Student: The target is a YdhG-like domain-containing protein from Bifidobacterium.

Target sequence: MAASSSSSASGLSKEEQQAVKDRARELRQSKKRISKAEREALEAEEVATSIAGLDELDRTIALAVQRIANEVDPELKARLWYGMPAFTKNGKVIMHLLPAGKFHTRYATLGFEDSARLDEAEAWPVAYAITGLGEETESLIRRTITNAVQSTVQNRPQGD

Starting minibinder: SSEEAEKEFLEQVDEVLEDMAEYVEDSDKSISEEEFKKFEKKYEEKEKELKELEKGNGRPIRNPPLYIFRIAWRVLKKKMGLPVN

This is the structural model for those sequences.
């Protein structure tokens, strides 16, 4: 990195400007007229490239989340959403992964959108901070993803 | 429903963001004062709508789109020589 001014002046970091460019690219790609299969392949490749570029902790967490998501529900499709790995079903983002490195935090965040419908009694998680992948953490992730993809019908009592 | 209202709001934010991003993607692209004022009005409208949605929902809307939208707006202000805060 030469002494070039990377435009970090006045609170507009290179990373922040790149986030805007990434989102614009995503929006333009969502408007392209290509087959569903072509779109899914393109999005999967973009996610794989993004995950491969992450720091080791973030990459390990992202790969585990992706593996667990695929095992729980193969209909979850990965794509980049605001530059982050996100998992969609039926056209809705169910959950997303915020890498720790991008936000300079000690933890990655697995966040769940309102469409995940994780409601339980008076309180429920909308995100988890993740710093490692012990057996208990993987079990938690798997259970929560399972509930998120099945919360519309099968995981709730029905009036019979 | 509040879920549908939030979805529509975020889609509208994305539409404005896409237009603003042309000026972020091309650092040499100038913006006229008239175009800037149109973006300023849209930006202010979306921030006001956000506050009303959050009040109606009883909780904040935690979405990556909003911080990206705010960054794009700061880039436009910088192009006009305005404070970016």
């Amino acid at each position: 990195m030469a002494a070039s001014s990377s435009s970090s002046a006045s609170g507009l970091s290179k990373e922040e400007q790149q986030a805007v460019k990434d989102r614009a690219r995503e929006l333009r790609q969502s408007k392209k007229r290509i087959s569903k299969a072509e779109r899914e392949a393109l999005e999967a490749e973009e996610v794989a490239t993004s995950i491969a570029g992450l720091d080791e902790l973030d990459r390990t967490i992202a790969l585990a989340v992706q593996r667990i998501a695929n095992e729980v529900d193969p209909e979850l499709k990965a794509r980049l959403w605001y530059g982050m790995p996100a998992f969609t079903k039926n056209g809705k983002v169910i959950m997303h992964l915020l890498p720790a490195g991008k936000f300079h935090t000690r933890y990655a965040t697995l966040g769940f959108e309102d469409s995940a419908r994780l409601d339980e009694a008076e309180a429920w998680p909308v995100a988890y901070a993740i710093t490692g992948l012990g057996e208990e953490t993987e079990s938690l992730i798997r259970r929560t993803i399972t509930n998120a993809v099945q919360s519309t019908v099968q995981n709730r009592p029905q009036g019979d | 429903s509040s879920e549908e209202a939030e979805k529509e709001f975020l889609e509208q934010v994305d539409e404005v963001l896409e237009d603003m991003a042309e000026y972020v993607e091309d650092s040499d692209k100038s913006i006229s004062e008239e175009e800037f004022k149109k973006f300023e009005k849209k930006y202010e409208e979306k921030e006001k709508e956000l506050k009303e949605l959050e009040k109606g929902n009883g909780r904040p809307i935690r979405n990556p789109p909003l911080y990206i939208f705010r960054i794009a707006w700061r880039v436009l202000k910088k192009k006009m020589g305005l404070p970016v805060n």

Tutor: Every structure and binding effect here is a computational prediction, not a measurement.

Student: Is the R59K/P65V variant predicted to bind more weakly than the starting design, or more strongly?

Tutor: More weakly, most likely. Binder Arg59 originally forms a salt bridge with target Asp114, and Pro65 rests against target Tyr82. Lysine keeps the charge but changes the geometry, while valine lacks proline's rigid ring. With no reliable placement for the variant, the cause is uncertain.

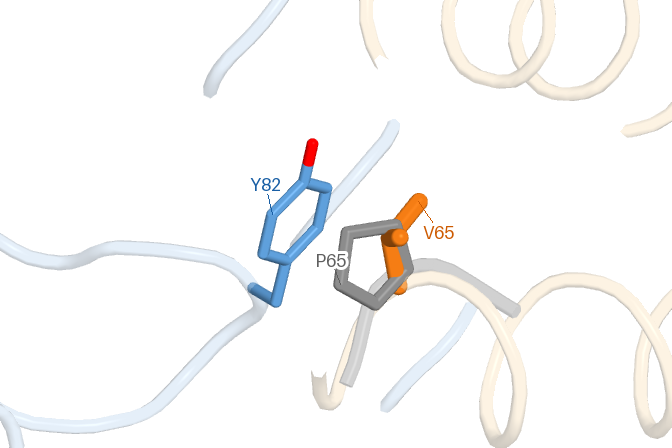
P65V beside target Tyr82, with the old side chain gray, the new one orange and target residues blue. Dashes in these pictures mark polar contacts in a single prediction; the text follows the consensus of the predictions, so the two can differ.

Student: What's the likely effect of E3W/V84T?

Tutor: Likely a loss in binding, and the docking becomes uncertain. Binder Glu3 only grazes target Arg117, and Val84 grazes target Ser10 and Leu12, so the contacts explain little.

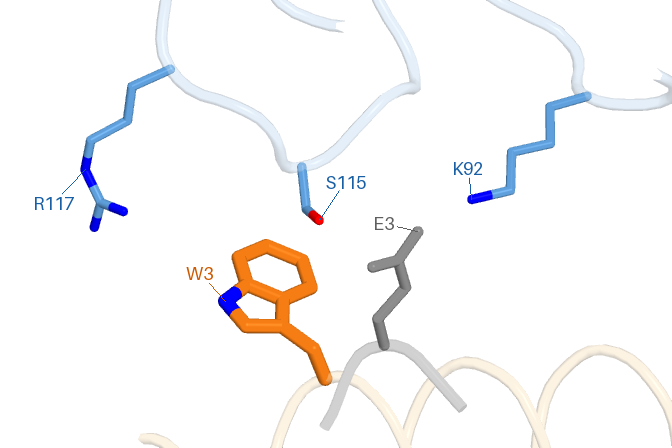
E3W with target Lys92, Ser115 and Arg117.

Student: Does R59Y/A72P impair binding?

Tutor: Yes, it is predicted to, and no dependable pose emerges. Tyrosine lacks the charge to pair with target Asp114, and proline may distort the binder's third helix where Ala72 meets target Val20.

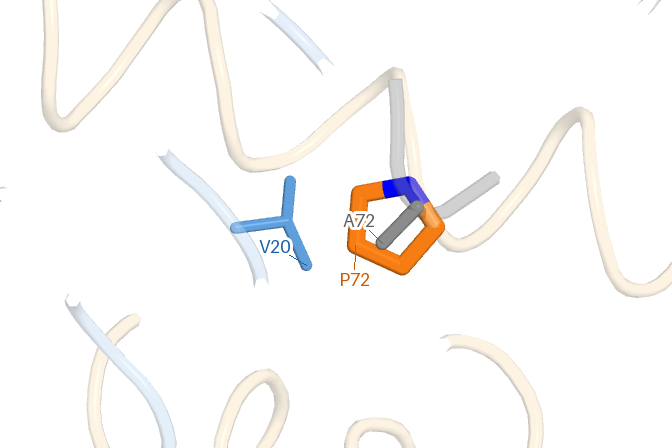
A72P beside target Val20.

Student: After D14W/P65K, is the binder expected to bind more or less avidly?

Tutor: Less avidly, the predictions suggest, with its position unresolved. Binder Asp14 pairs with target Arg23, hydrogen-bonds to Tyr82 and touches Leu27. Bulky tryptophan cannot supply that salt bridge, and Pro65's ring is lost too.

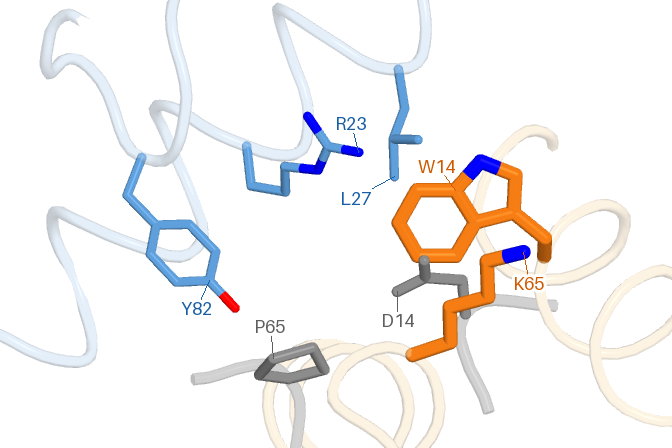
D14W/P65K with target Arg23, Leu27 and Tyr82.

Student: Before I put E18T/E25N on the order sheet, does it hurt binding?

Tutor: Yes, predicted binding suffers. Binder Glu18 and Glu25 form salt bridges with target Lys31 and Arg28, respectively. Short, neutral replacements probably forfeit both, though the variant cannot be placed reliably.

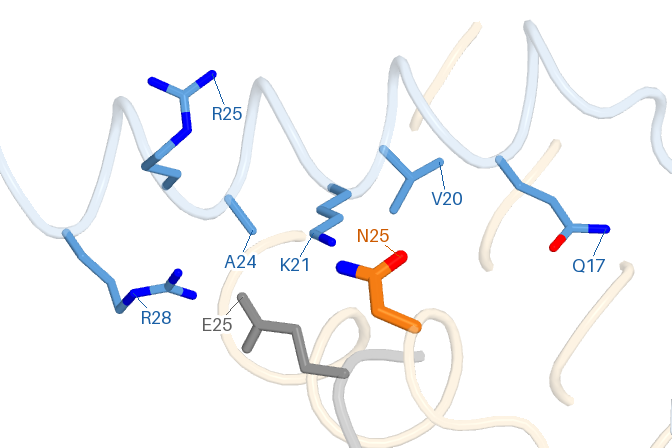
E25N near target Lys21, Ala24 and Arg28.

Student: Would A21V/I68P be predicted to bind more weakly than the running best, or more strongly?

Tutor: Probably neither; they come out roughly equal. Binder Val21 sits against target Ala24, which alanine only brushes. Pro68 keeps isoleucine's contact with target Tyr82 but trades Ala19 and Val20 for Arg23. Gains and losses may cancel, and the starting design stays.

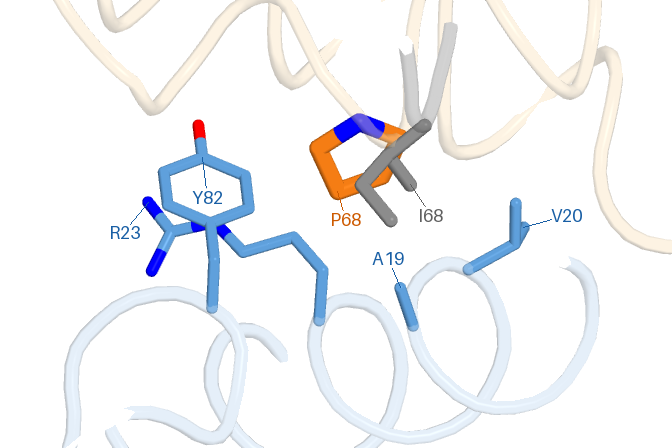
I68P with target Ala19, Val20, Arg23 and Tyr82.

Student: What's the likely effect of I71M/K78F?

Tutor: Likely a loss in binding. Binder Ile71 nestles against target Glu16 and Val20, and Lys78 lies along target Leu12. Longer methionine or bulkier phenylalanine might fit poorly, but the pose is too uncertain to say.

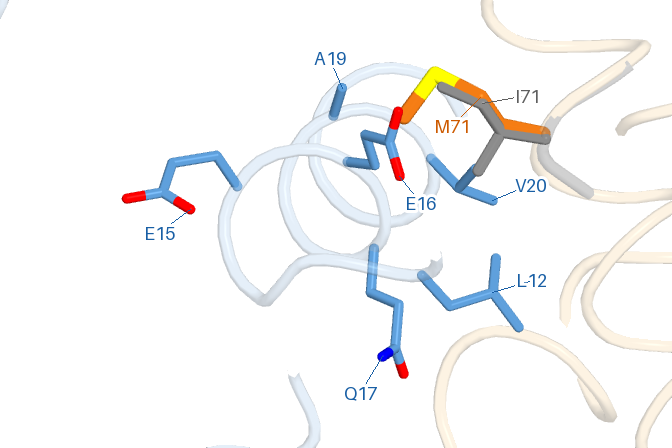
I71M, overlaid on the earlier design's pose, near target Glu16 and Val20.

Student: Does E6R/I71V impair binding?

Tutor: No, it improves predicted binding. Binder Glu6 sits near the likewise negative target Asp114, so arginine plausibly relieves repulsion, even without a steady contact. Smaller Val71 still meets target Glu16 and Val20. Binder Val75 gains target Gln17, while Arg74 loses its salt bridge to target Glu16. Both mutations enter the running best.

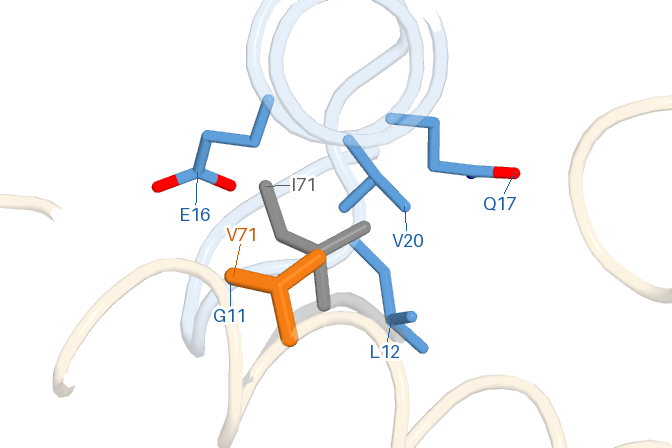
I71V with target Glu16, Gln17 and Val20.

Student: After E18Y/F39Y, is the binder predicted to bind more or less avidly?

Tutor: Less avidly, by prediction. Binder Tyr18 lies against target Leu27, Arg28 and Lys31, but gives up glutamate's salt bridge to Lys31. Binder position 39 makes no lasting target contact either way, so any effect there is presumably indirect.

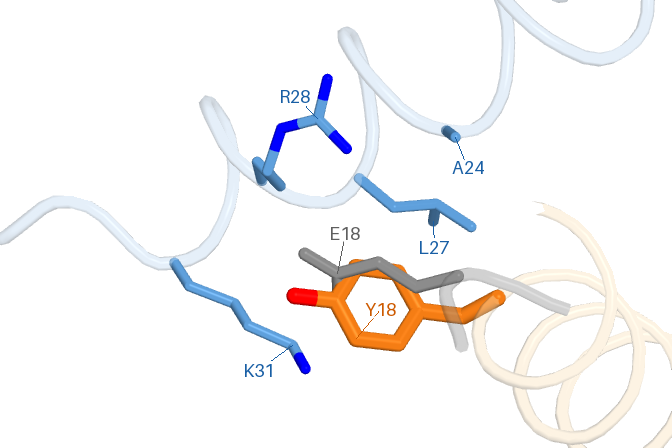
E18Y with target Ala24, Leu27, Arg28 and Lys31.

Student: Before I order E18Y/I68T, does it hurt binding?

Tutor: No, it is actually predicted to help, and both mutations carry forward. Tyr18 now covers target Ala24, Leu27 and Arg28. Thr68 keeps isoleucine's contacts with target Ala19, Val20 and Tyr82 while adding a hydroxyl. Binder Arg6 and Arg59 gain salt bridges to target Asp114 and Asp119, respectively. E18Y thus fares differently with different partners, and its own contribution is unclear.

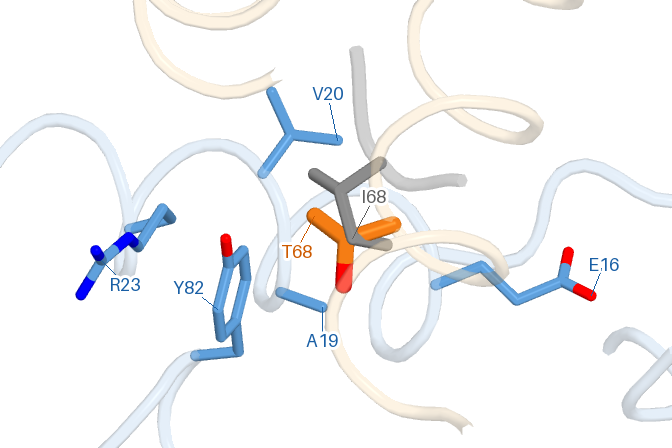
I68T with target Ala19, Val20 and Tyr82.

Student: Would Y18F/A21F be expected to bind more weakly than the running best, or more strongly?

Tutor: Much more weakly, most likely. Phe18 keeps target Leu27 but swaps Ala24 and Arg28 for Lys31. Phe21 spreads over target Val20, Arg23, Ala24 and Leu27, where alanine makes little contact. Binder Val24 and Glu25 lose target Lys21, suggesting the new ring wedges the helices apart.

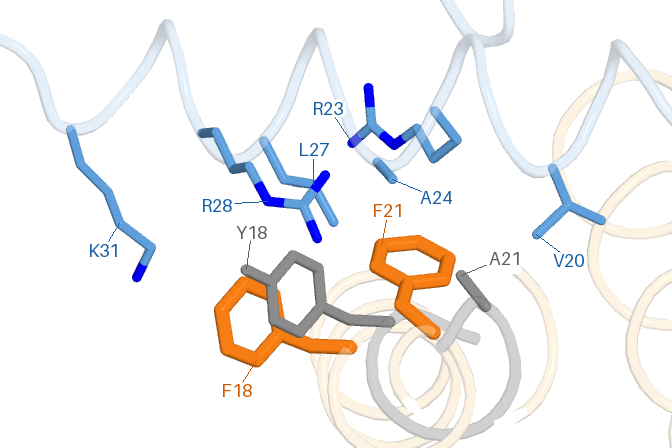
Y18F/A21F with target Val20, Ala24, Leu27 and Arg28.

Student: What's the likely effect of E25D/P65Q?

Tutor: Likely a large loss in binding, with no trustworthy pose. Aspartate keeps Glu25's charge but may fall short of target Arg28. Flexible, polar glutamine replaces the proline seated against target Trp81 and Tyr82. Either could be responsible.

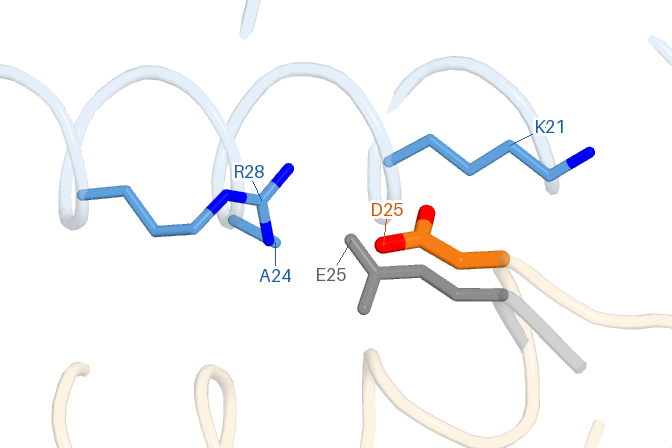
E25D with target Lys21, Ala24 and Arg28.

Student: Does L17Q/V75L impair binding?

Tutor: Yes, predicted binding is badly impaired. Binder Leu17 contacts target Val20, Arg23 and Tyr82, whereas Gln17 keeps only Arg23. Leu75 retains valine's contacts with target Leu12 and Gln17, but binder Val24 loses target Gln17 and Lys21. Lost hydrophobic packing is a plausible cause, though crowding by Leu75 could contribute.

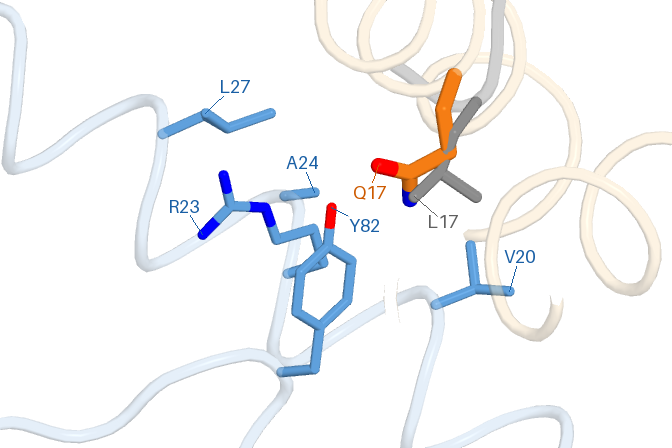
L17Q with target Val20, Arg23 and Tyr82.

Student: After E3K/Y67I, is the binder expected to bind more or less avidly?

Tutor: More avidly, the predictions suggest, so both are kept. Binder Ile67 retains tyrosine's contact with target Phe103 and adds Leu98, a hydrophobic patch that should suit it. Position 3 trades a salt bridge with target Lys92 for a hydrogen bond to Asp114's backbone, despite the like charge of target Arg117 nearby.

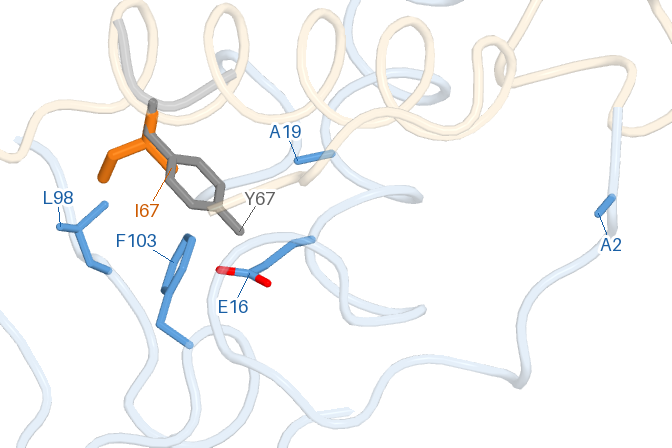
Y67I with target Leu98 and Phe103.

Student: Before I order D19E/N63H, does it hurt binding?

Tutor: No, it is expected to help, and both carry forward. Binder Asn63 only skims target His96, while His63 leans on target Glu113 and hydrogen-bonds to it. Binder position 19 has no steady target contact before or after. Thr68 gains a hydrogen bond to target Tyr82's backbone, while Lys3 loses target Asp114. The new hydrogen bonds may explain the gain.

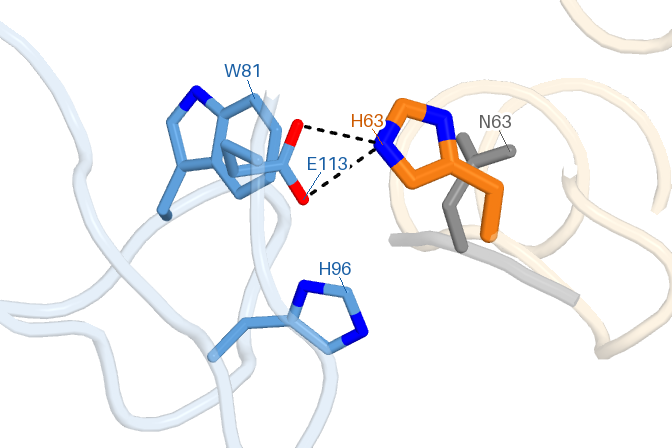
N63H with target Trp81, His96 and Glu113.

Student: Which design is best overall?

Tutor: This last one, carrying E3K/E6R/E18Y/D19E/N63H/Y67I/I68T/I71V. It is predicted to bind far better than the start, with a confidently modelled interface.

Final sequence: SSKEARKEFLEQVDEVLYEMAEYVEDSDKSISEEEFKKFEKKYEEKEKELKELEKGNGRPIRHPPLITFRVAWRVLKKKMGLPVN

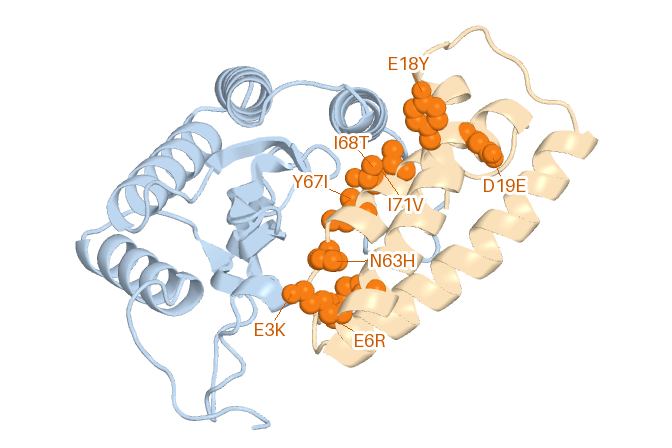
The final complex, with the target pale blue, the binder pale orange and mutated side chains as orange spheres.

Student: What does this target want from a binder?

Tutor: The predictions favor compact, mostly nonpolar side chains on the binder's third helix. Pro64, Pro65 and Ile67 cover the patch formed by target Trp81, Tyr82, Met84, Leu98 and Phe103. Thr68, Val71 and Ala72 surround target Val20, with Thr68 also hydrogen-bonding to Tyr82's backbone, and Val75 meets target Leu12. On the first helix, they favor hydrophobic Leu17 against target Tyr82, and Tyr18 along target Leu27 and Arg28.

They also favor matched charges: binder Asp14 and Glu25 opposite target Arg23 and Arg28, and binder Arg6 and Arg59 by the acidic target Glu113 and Asp114, with His63 adding a hydrogen bond.

They argue against replacing Asp14, Arg59 or Pro65, shortening Glu25, making position 17 polar, or putting a large ring at 21 or proline at 72. Since every mutation comes paired with another, these preferences remain inferences.